The target is Immunity protein 22 of a polymorphic toxin system, from Burkholderiaceae.

Target sequence: MGHMHKDLKVSAWIGKFSGAHDLIHYVETGYDPSGNSTNQFWSEIGISWFDDDFREASILSSGNDTLADELQEFSYGETFADELFRRLTQMRQPGMDGLILLYDFDYPNVGGQRLRSRVAFVGTFDYRK

Starting minibinder sequence: NENLDTVAVVIKGELKELEKHLDEIVERVEELVEEEEFKKKYGDVENLFVHLIKKLLNGQEIRIVGKVPKDEEKQEEVKEEFRKLAEEILSR

This is the structural model for those sequences.
């Protein structure tokens, strides 16, 4: 008897960032002058909190020449990189180099995340440890 | 390519220090692999990329990854060249 890992899902977003500093600032939790926590990524995708220990983010190379190899370098990437690669090649526009992954997270329908977001939802994928 | 292996060098550090030097590390690694002496000794490096990843459980690392000819001793030397270059830049 034991608990099965229930939703081994990873959700992905892609967006335009001027470099690693810009991406890191976007996904990290900060604090306003009143001491309230802020997170631009959470706000734009419509969530109130996420455990940042289960987030990965990186600036990808421009274009798709090394993309398949780059995706395999994320945690457990060998188990979902092929499907993520396919989705990215269908929708990635020039300059969309910032990839954000939320592990163990089955992002709900993106109908509420809209045009003013810095990121576009790519999809949710099964992964294995 | 069946004549190539993937090599990867992982450089760990504090996120802000890694981010600060990432562009220079990319530039210098790209220059290194194009030097004639490097190519003569180690061959061409294919599919080179360098990126900063925050891995699960708060791991932060720069990964320098490329495909190099199969030769275990030379592959270890290439990895050491990449590591030395990155660590020199990060020590500034």
């Amino acid at each position: 008897m034991g608990h099965m890992h229930k939703d081994l899902k990873v959700s992905a977003w892609i967006g335009k960032f001027s470099g690693a500093h810009d991406l890191i600032h976007y996904v990290e939790t900060g604090y306003d002058p009143s001491g309230n926590s802020t997170n631009q990524f959470w706000s734009e995708i419509g969530i109130s909190w996420f455990d940042d220990d289960f987030r990965e983010a990186s600036i990808l190379s421009s274009g798709n020449d090394t993309l398949a190899d780059e995706l395999q370098e994320f945690s457990y990437g060998e188990t979902f990189a092929d499907e993520l690669f396919r989705r990215l090649t269908q929708m990635r526009q020039p300059g969309m180099d910032g990839l954000i992954l939320l592990y163990d997270f089955d992002y709900p329908n993106v109908g509420g995340q809209r045009l003013r977001s810095r990121v576009a939802f790519v999809g949710t994928f099964d992964y294995r440890k | 390519n069946e004549n190539l292996d993937t090599v990867a060098v992982v450089i760990k550090g504090e996120l802000k220090e890694l981010e600060k030097h990432l562009d220079e590390i990319v530039e210098r690694v790209e220059e290194l692999v194009e030097e004639e002496e490097f190519k003569k000794k180690y061959g061409d490096v294919e599919n080179l990329f360098v990126h900063l990843i925050k891995k699960l459980l708060n791991g932060q690392e720069i990964r320098i990854v490329g495909k190099v000819p199969k030769d275990e001793e030379k592959q270890e030397e290439v990895k050491e060249e990449f590591r030395k270059l990155a660590e020199e830049i990060l020590s500034r």

All structures and binding outcomes here are computed predictions, not measurements.

## Mutant 1: L22D, L52E, K55Q, L57V

The starting binder takes L22D, L52E, K55Q and L57V together. Its L52 backbone hydrogen-bonds to target S58, and K55 to the backbone of target E73, while L22 and L57 graze target A20 and D53. This mutant should bind far less avidly than the start, which remains the running best. No reliable bound position emerges. Added negative charge may suit this acidic site poorly, but no single change can be blamed.

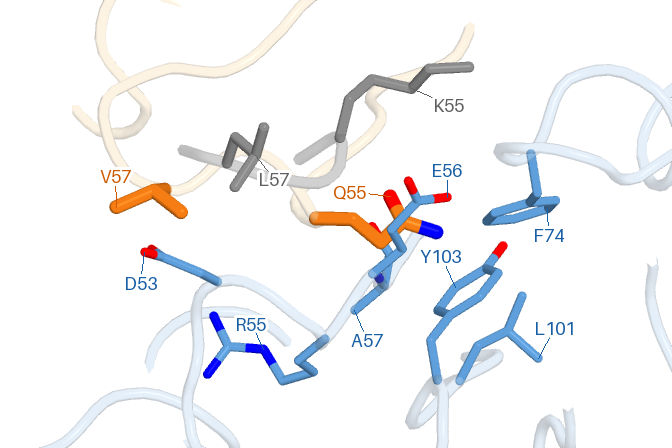
K55Q and L57V laid onto the earlier pose, with old side chains gray, new ones orange, and target residues, including D53, R55 and E56, blue. Here and below, any dashes link polar atoms that lie close in one sampled model; the text goes by what most predictions agree on, which may be fewer bonds.

## Mutant 2: K67T

K67T replaces a lysine on binder strand 3 that forms a salt bridge with target D69. Its predicted effect, relative to the running best, is to reduce binding. The binder's placement becomes uncertain, probably because short, neutral threonine cannot maintain the charge pair.

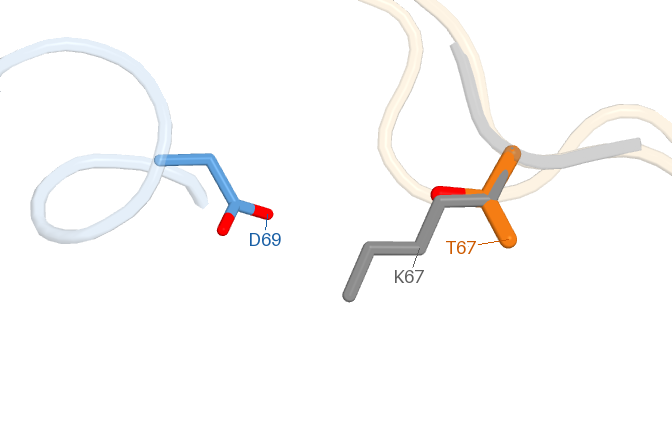
K67T laid onto the earlier pose, beside target D69.

## Mutant 3: E19N

E19N shortens a glutamate on binder helix 1 that lies against target H21 and I24 and hydrogen-bonds to the H21 backbone. For this mutant, the modelled interface binds worse than that of the running best. There is no dependable pose to inspect, though asparagine may be too short to preserve those contacts.

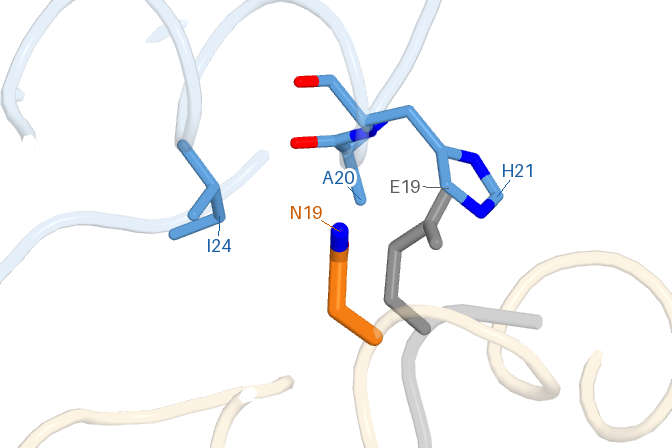
E19N near target A20, H21 and I24.

## Mutant 4: V65R

V65R puts arginine on binder strand 3, where valine rests against target E73. The mutant should bind much less avidly than the running best. It finds no convincing pose despite the acidic target residues nearby. Arginine may crowd the site or repel the binder's own R63 and K67.

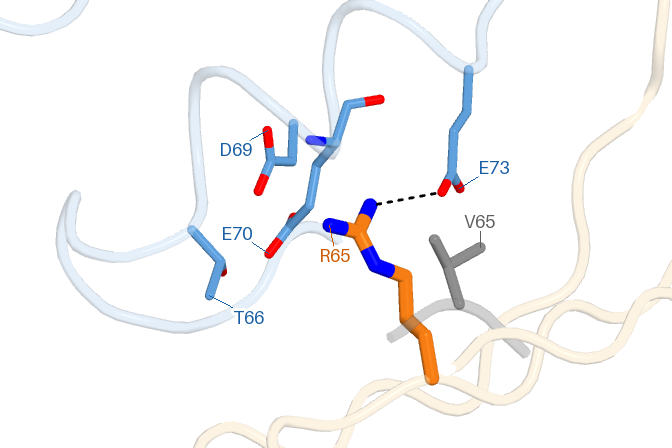
V65R with target T66, D69, E70 and E73.

## Mutant 5: K54L, L57G

K54L removes a positive charge on binder strand 2 close to target R55, and L57G trims a loop residue that brushes target D53. What the pair is predicted to do to binding is improve it greatly, making this the running best.

Binder L54 now nestles against target L23, I24 and A57 and forms a backbone hydrogen bond with A57, as paired strands do. Binder G57 stays marginal, and K55 trades its bond to target E73 for contact with target E56. Better packing and a more flexible loop could both contribute, but their effects are not separated.

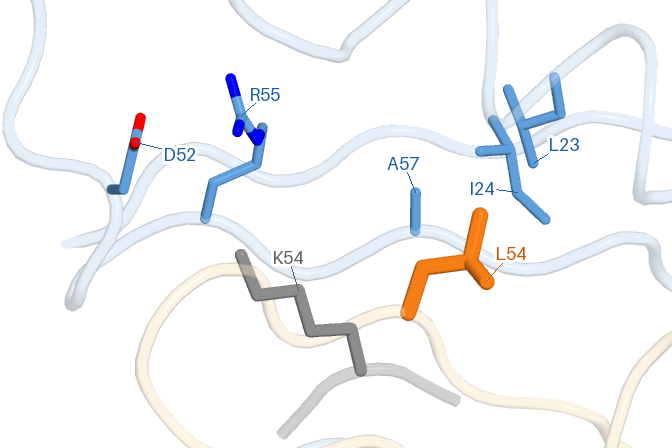
K54L among target L23, I24, R55 and A57.

## Mutant 6: E19L

E19L replaces the binder glutamate that now hydrogen-bonds to target H21 and lies against H21 and I24. The resulting interface is expected to bind far worse than that of the running best. No settled pose results, suggesting that this design relies on the polar contact, which leucine cannot supply.

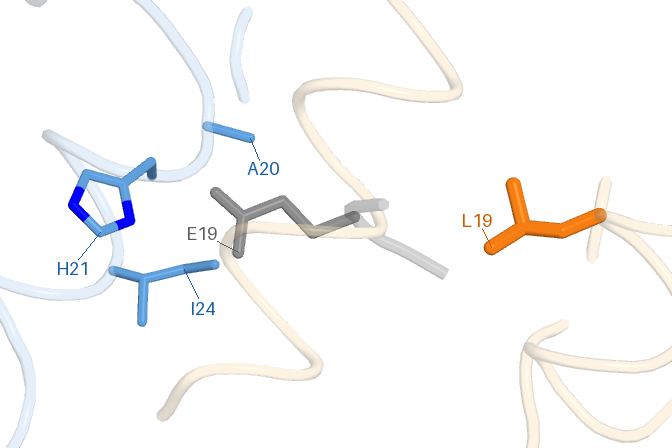
E19L laid onto the earlier pose, near target A20, H21 and I24.

## Mutant 7: F49K, K55R, E61Q, R63K

The changes are F49K, K55R, E61Q and R63K. Binder F49 covers target D69, E70 and E73, binder K55 and R63 form salt bridges with target E56 and E73 respectively, and binder E61 has no lasting contact. This mutant should bind far less avidly than the running best. Its placement is unresolved. Losing the aromatic ring is a plausible cause, although the other changes may share the cost.

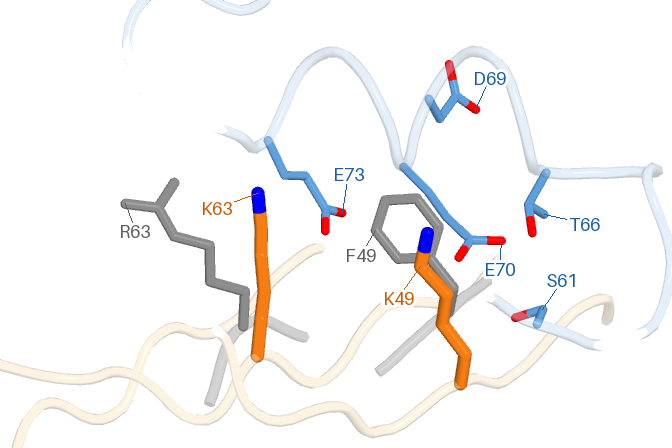
F49K and R63K with target T66, D69, E70 and E73.

## Mutant 8: L56D, R63N

L56D alters a binder loop residue lying against target D52 and R55, while R63N removes the arginine paired with target E73. Their computed effect is to reduce binding sharply from the running best. No trustworthy pose remains. Asparagine cannot keep the salt bridge, and aspartate may be unwelcome near target D52.

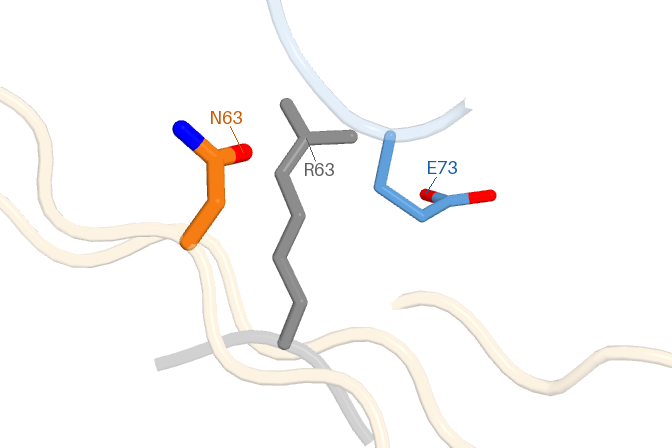
R63N laid onto the earlier pose, beside target E73.

## Mutant 9: L22W

L22W enlarges a residue on binder helix 1 that only skims target A20. In the prediction, this interface binds far worse than that of the running best. Tryptophan makes no persistent target contact, and the contacts do not explain so large a loss.

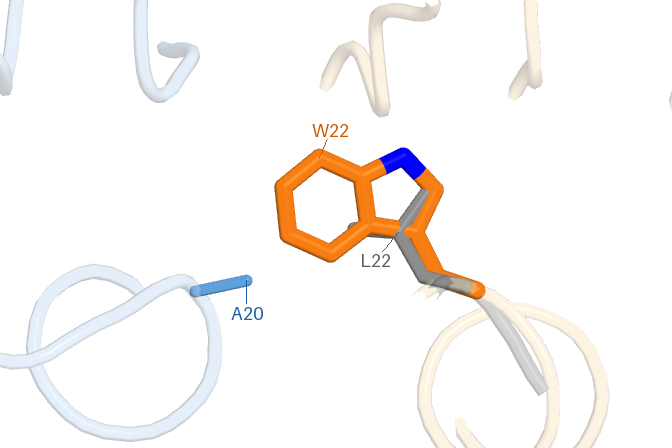
L22W near target A20.

## Mutant 10: L22F, L54R

L22F changes the same binder position beside target A20, and L54R replaces the leucine that meets target L23, I24 and A57. The mutant should bind about as well as the running best, and neither change is kept.

Binder F22 settles against target A20. Binder R54 gives up the leucine's contacts and approaches the like charge of target R55, but gains a salt bridge to target D53 and a hydrogen bond to the D52 backbone. The gains and losses may cancel.

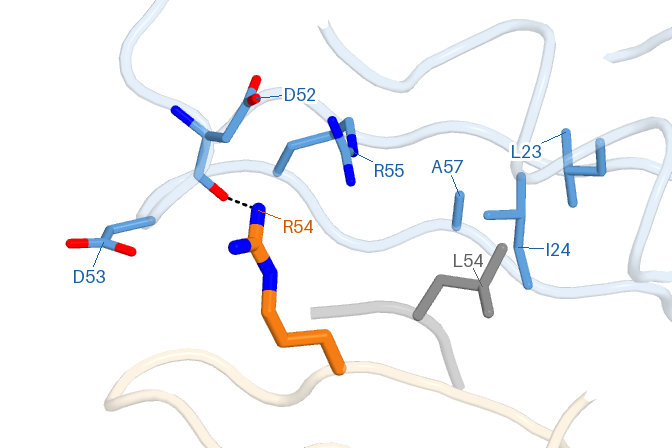
L54R with target I24, D52, D53, R55 and A57.

## Mutant 11: L15M, E34K, L48Y, H51N

This mutant combines L15M, E34K, L48Y and H51N. Binder L15 touches target I24, and H51 touches target L60 and E70, while binder E34 and L48 have no stable partners. The expected effect is to improve binding, and all four changes enter the running best.

Binder N51 hydrogen-bonds to target E70, M15 stays on target I24, Y48 grazes target T66, and K34 remains unengaged. The hydrogen bonds from binder E19 to target H21 and from binder N47 to target D69 disappear. The new bond to E70 may help, but credit cannot be assigned from this mutant.

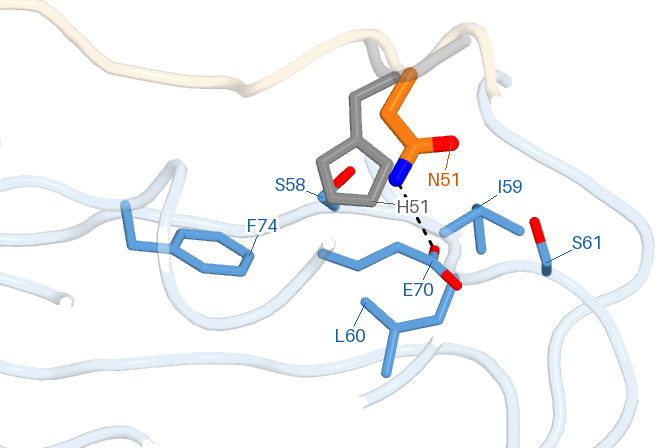
H51N with target S58, L60, E70 and F74.

## Mutant 12: M15L

M15L restores leucine where the binder's methionine meets target I24. The interface is predicted to bind far worse than that of the running best. With no clear pose, the inference is that flexible methionine fits the present arrangement better than branched leucine, even though earlier designs accommodate leucine.

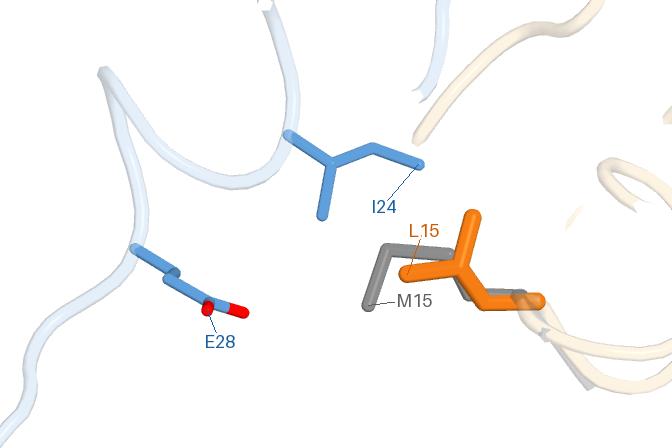
M15L laid onto the earlier pose, near target I24 and E28.

## Mutant 13: E19L

E19L is applied to a binder whose E19 now touches target I24 without bonding to H21. The mutant should bind more avidly than the running best, and it takes that place.

Binder L19 spreads across target A20, H21 and I24, and binder L56 regains target F54. The same change is very costly in mutant 6. The likely difference is that glutamate no longer has a hydrogen bond to lose, so leucine's added packing comes cheaply.

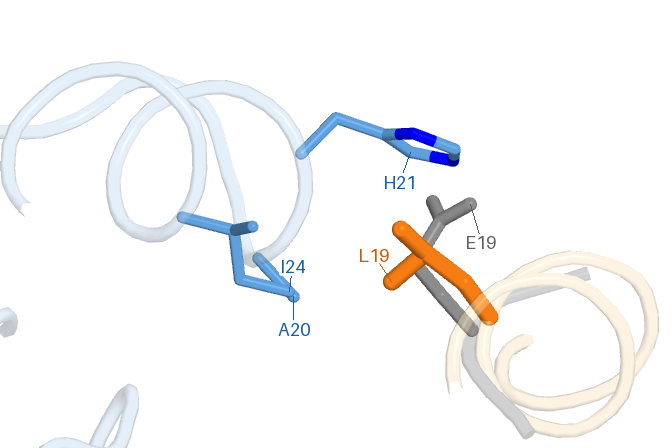
E19L with target A20, H21 and I24.

## Mutant 14: N58G

N58G removes a side chain at the start of binder strand 3 that hydrogen-bonds to target D53. Its modelled effect is to improve binding, so it joins the running best. Glycine hardly reaches D53, while binder N47 recovers its hydrogen bond to target D69. Extra backbone freedom may let the adjoining loop sit more comfortably, though the local contacts do not explain the gain.

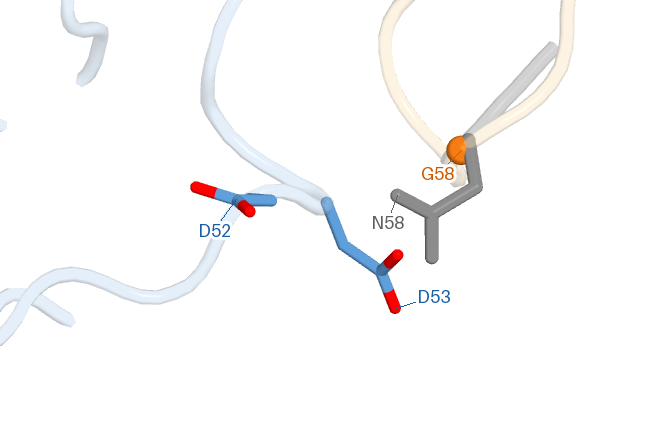
N58G beside target D52 and D53.

## Mutant 15: F49Y, L56E

F49Y adds a hydroxyl to the binder ring covering target T66, D69, E70 and E73. L56E replaces a leucine contacting target F54, E56, S75 and Y103. For this mutant, the computed interface binds far worse than that of the running best.

Binder Y49 keeps its packing and adds hydrogen bonds to target E73 and the D69 backbone. The new glutamate loses target S75 and Y103 and sits near the target's own E56. Repulsion and lost packing there seem the likelier cause, although neither change is tested alone.

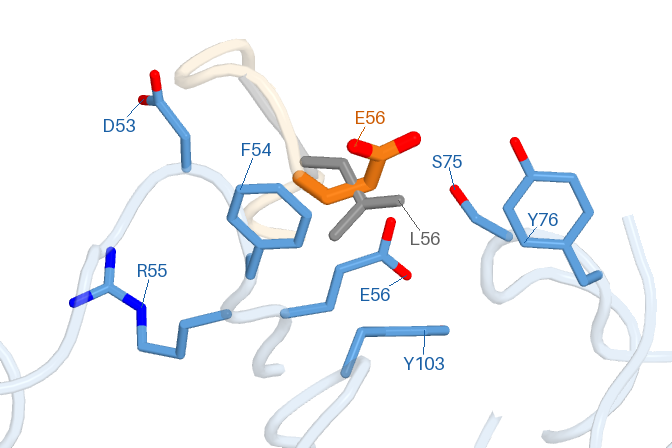
L56E among target F54, E56, S75 and Y103.

## Mutant 16: M15F, L54N

M15F and L54N alter binder residues that both touch target I24, with L54 also contacting target A57. The mutant should bind less avidly than the running best.

Binder F15 reaches target A20, H21 and I24, while binder L19 loses I24. Binder N54 retains the leucine's contacts and hydrogen-bonds to target R55. The ring may displace its neighbour, or the polar amide may suit the hydrophobic patch poorly.

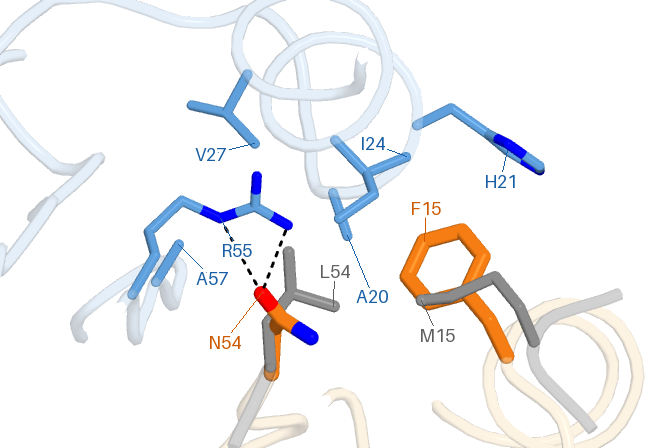
L54N and M15F with target A20, H21, I24, R55 and A57.

## Mutant 17: A8S

A8S adds a hydroxyl on binder strand 1, where alanine just reaches target E73. What it does to predicted binding is essentially nothing, and the running best stands. Serine hydrogen-bonds to E73, but that bond may only repay the cost of displacing water.

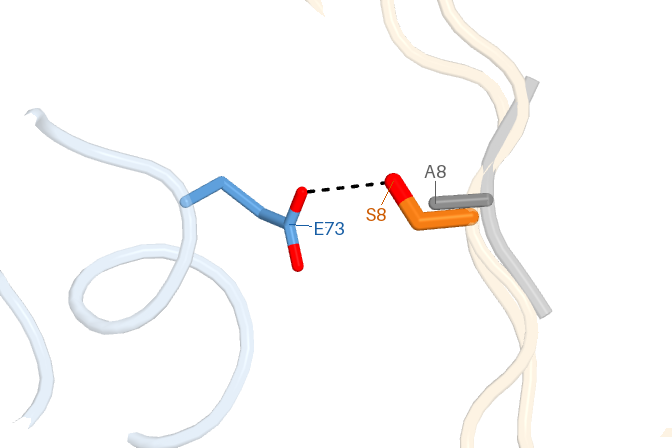
A8S beside target E73.

## Mutant 18: N51D

N51D turns the binder amide that hydrogen-bonds to target E70 into an acid. This interface is expected to bind far worse than that of the running best. The bond gives way to neighbouring negative charges, and binder N47 loses its bond to target D69. Since the side chain hardly changes size, repulsion is the likely cause.

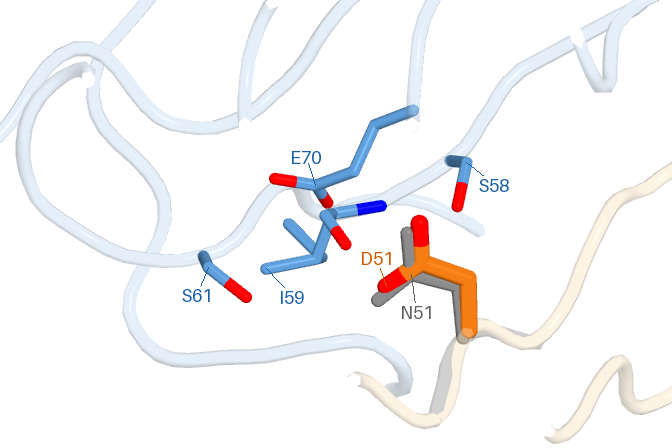
N51D with target S58, S61 and E70.

## Mutant 19: L19K, N47K, G58P, K67S

The changes are L19K, N47K, G58P and K67S. Binder L19 covers target A20, H21 and I24, binder N47 and K67 both engage target D69, and binder G58 brushes target D53. The mutant should bind far less avidly than the running best.

Binder K19 keeps only target H21, now with a hydrogen bond. The hydrogen bond and salt bridge to target D69 vanish, and binder P58 makes no lasting contact. Lost packing, lost charge pairing and a stiffer backbone could all contribute.

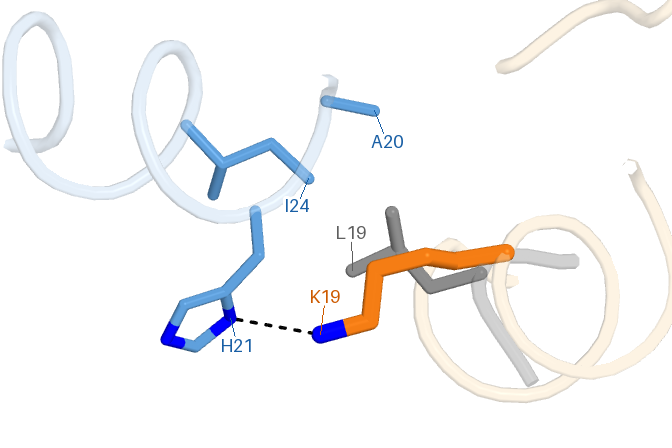
L19K near target A20, H21 and I24.

## The overall best

Mutant 14 ranks highest and is predicted to bind far better than the start. It carries L15M, E19L, E34K, L48Y, H51N, K54L, L57G and N58G.

Final sequence: NENLDTVAVVIKGEMKELLKHLDEIVERVEELVKEEEFKKKYGDVENYFVNLILKLGGGQEIRIVGKVPKDEEKQEEVKEEFRKLAEEILSR

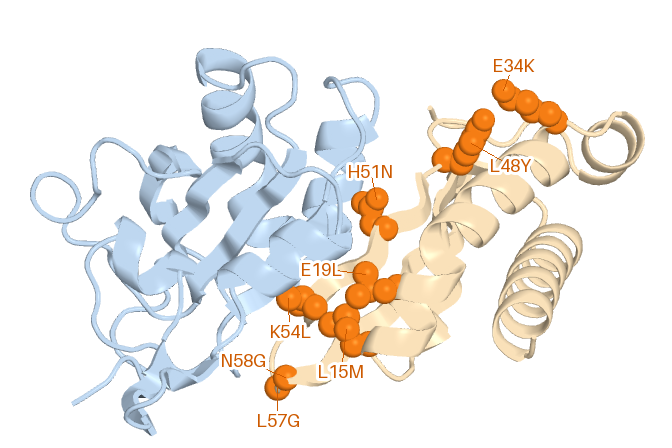
The final complex, with the target pale blue, the binder pale orange, and side chains that differ from the start as orange spheres.

## What this target wants

The predictions favor a binder strand running along the target's strand, with the backbones of binder 52, 54 and 56 hydrogen-bonded to target S58, A57 and E56. Leucine suits binder 54, although arginine is tolerated alongside L22F. In the best design, binder L56 lies against target F54 and Y103 and is followed by glycines at 57 and 58.

Around target I24, the predictions favor methionine at binder 15 and leucine at 19, the latter only in the background where glutamate has already lost its bond to target H21. The acidic target helix is best met by an aromatic ring at binder 49, a compact valine at 65 and complementary polar groups: binder N51 for target E70, R63 for target E73, and N47 and K67 for target D69.

Predicted binding suffers with aspartate at binder 51, tryptophan at 22, arginine at 65 or threonine at 67, and probably with an acid at 56. Extra hydrogen bonds alone do not ensure a predicted gain, especially when packing is lost or like charges are brought together.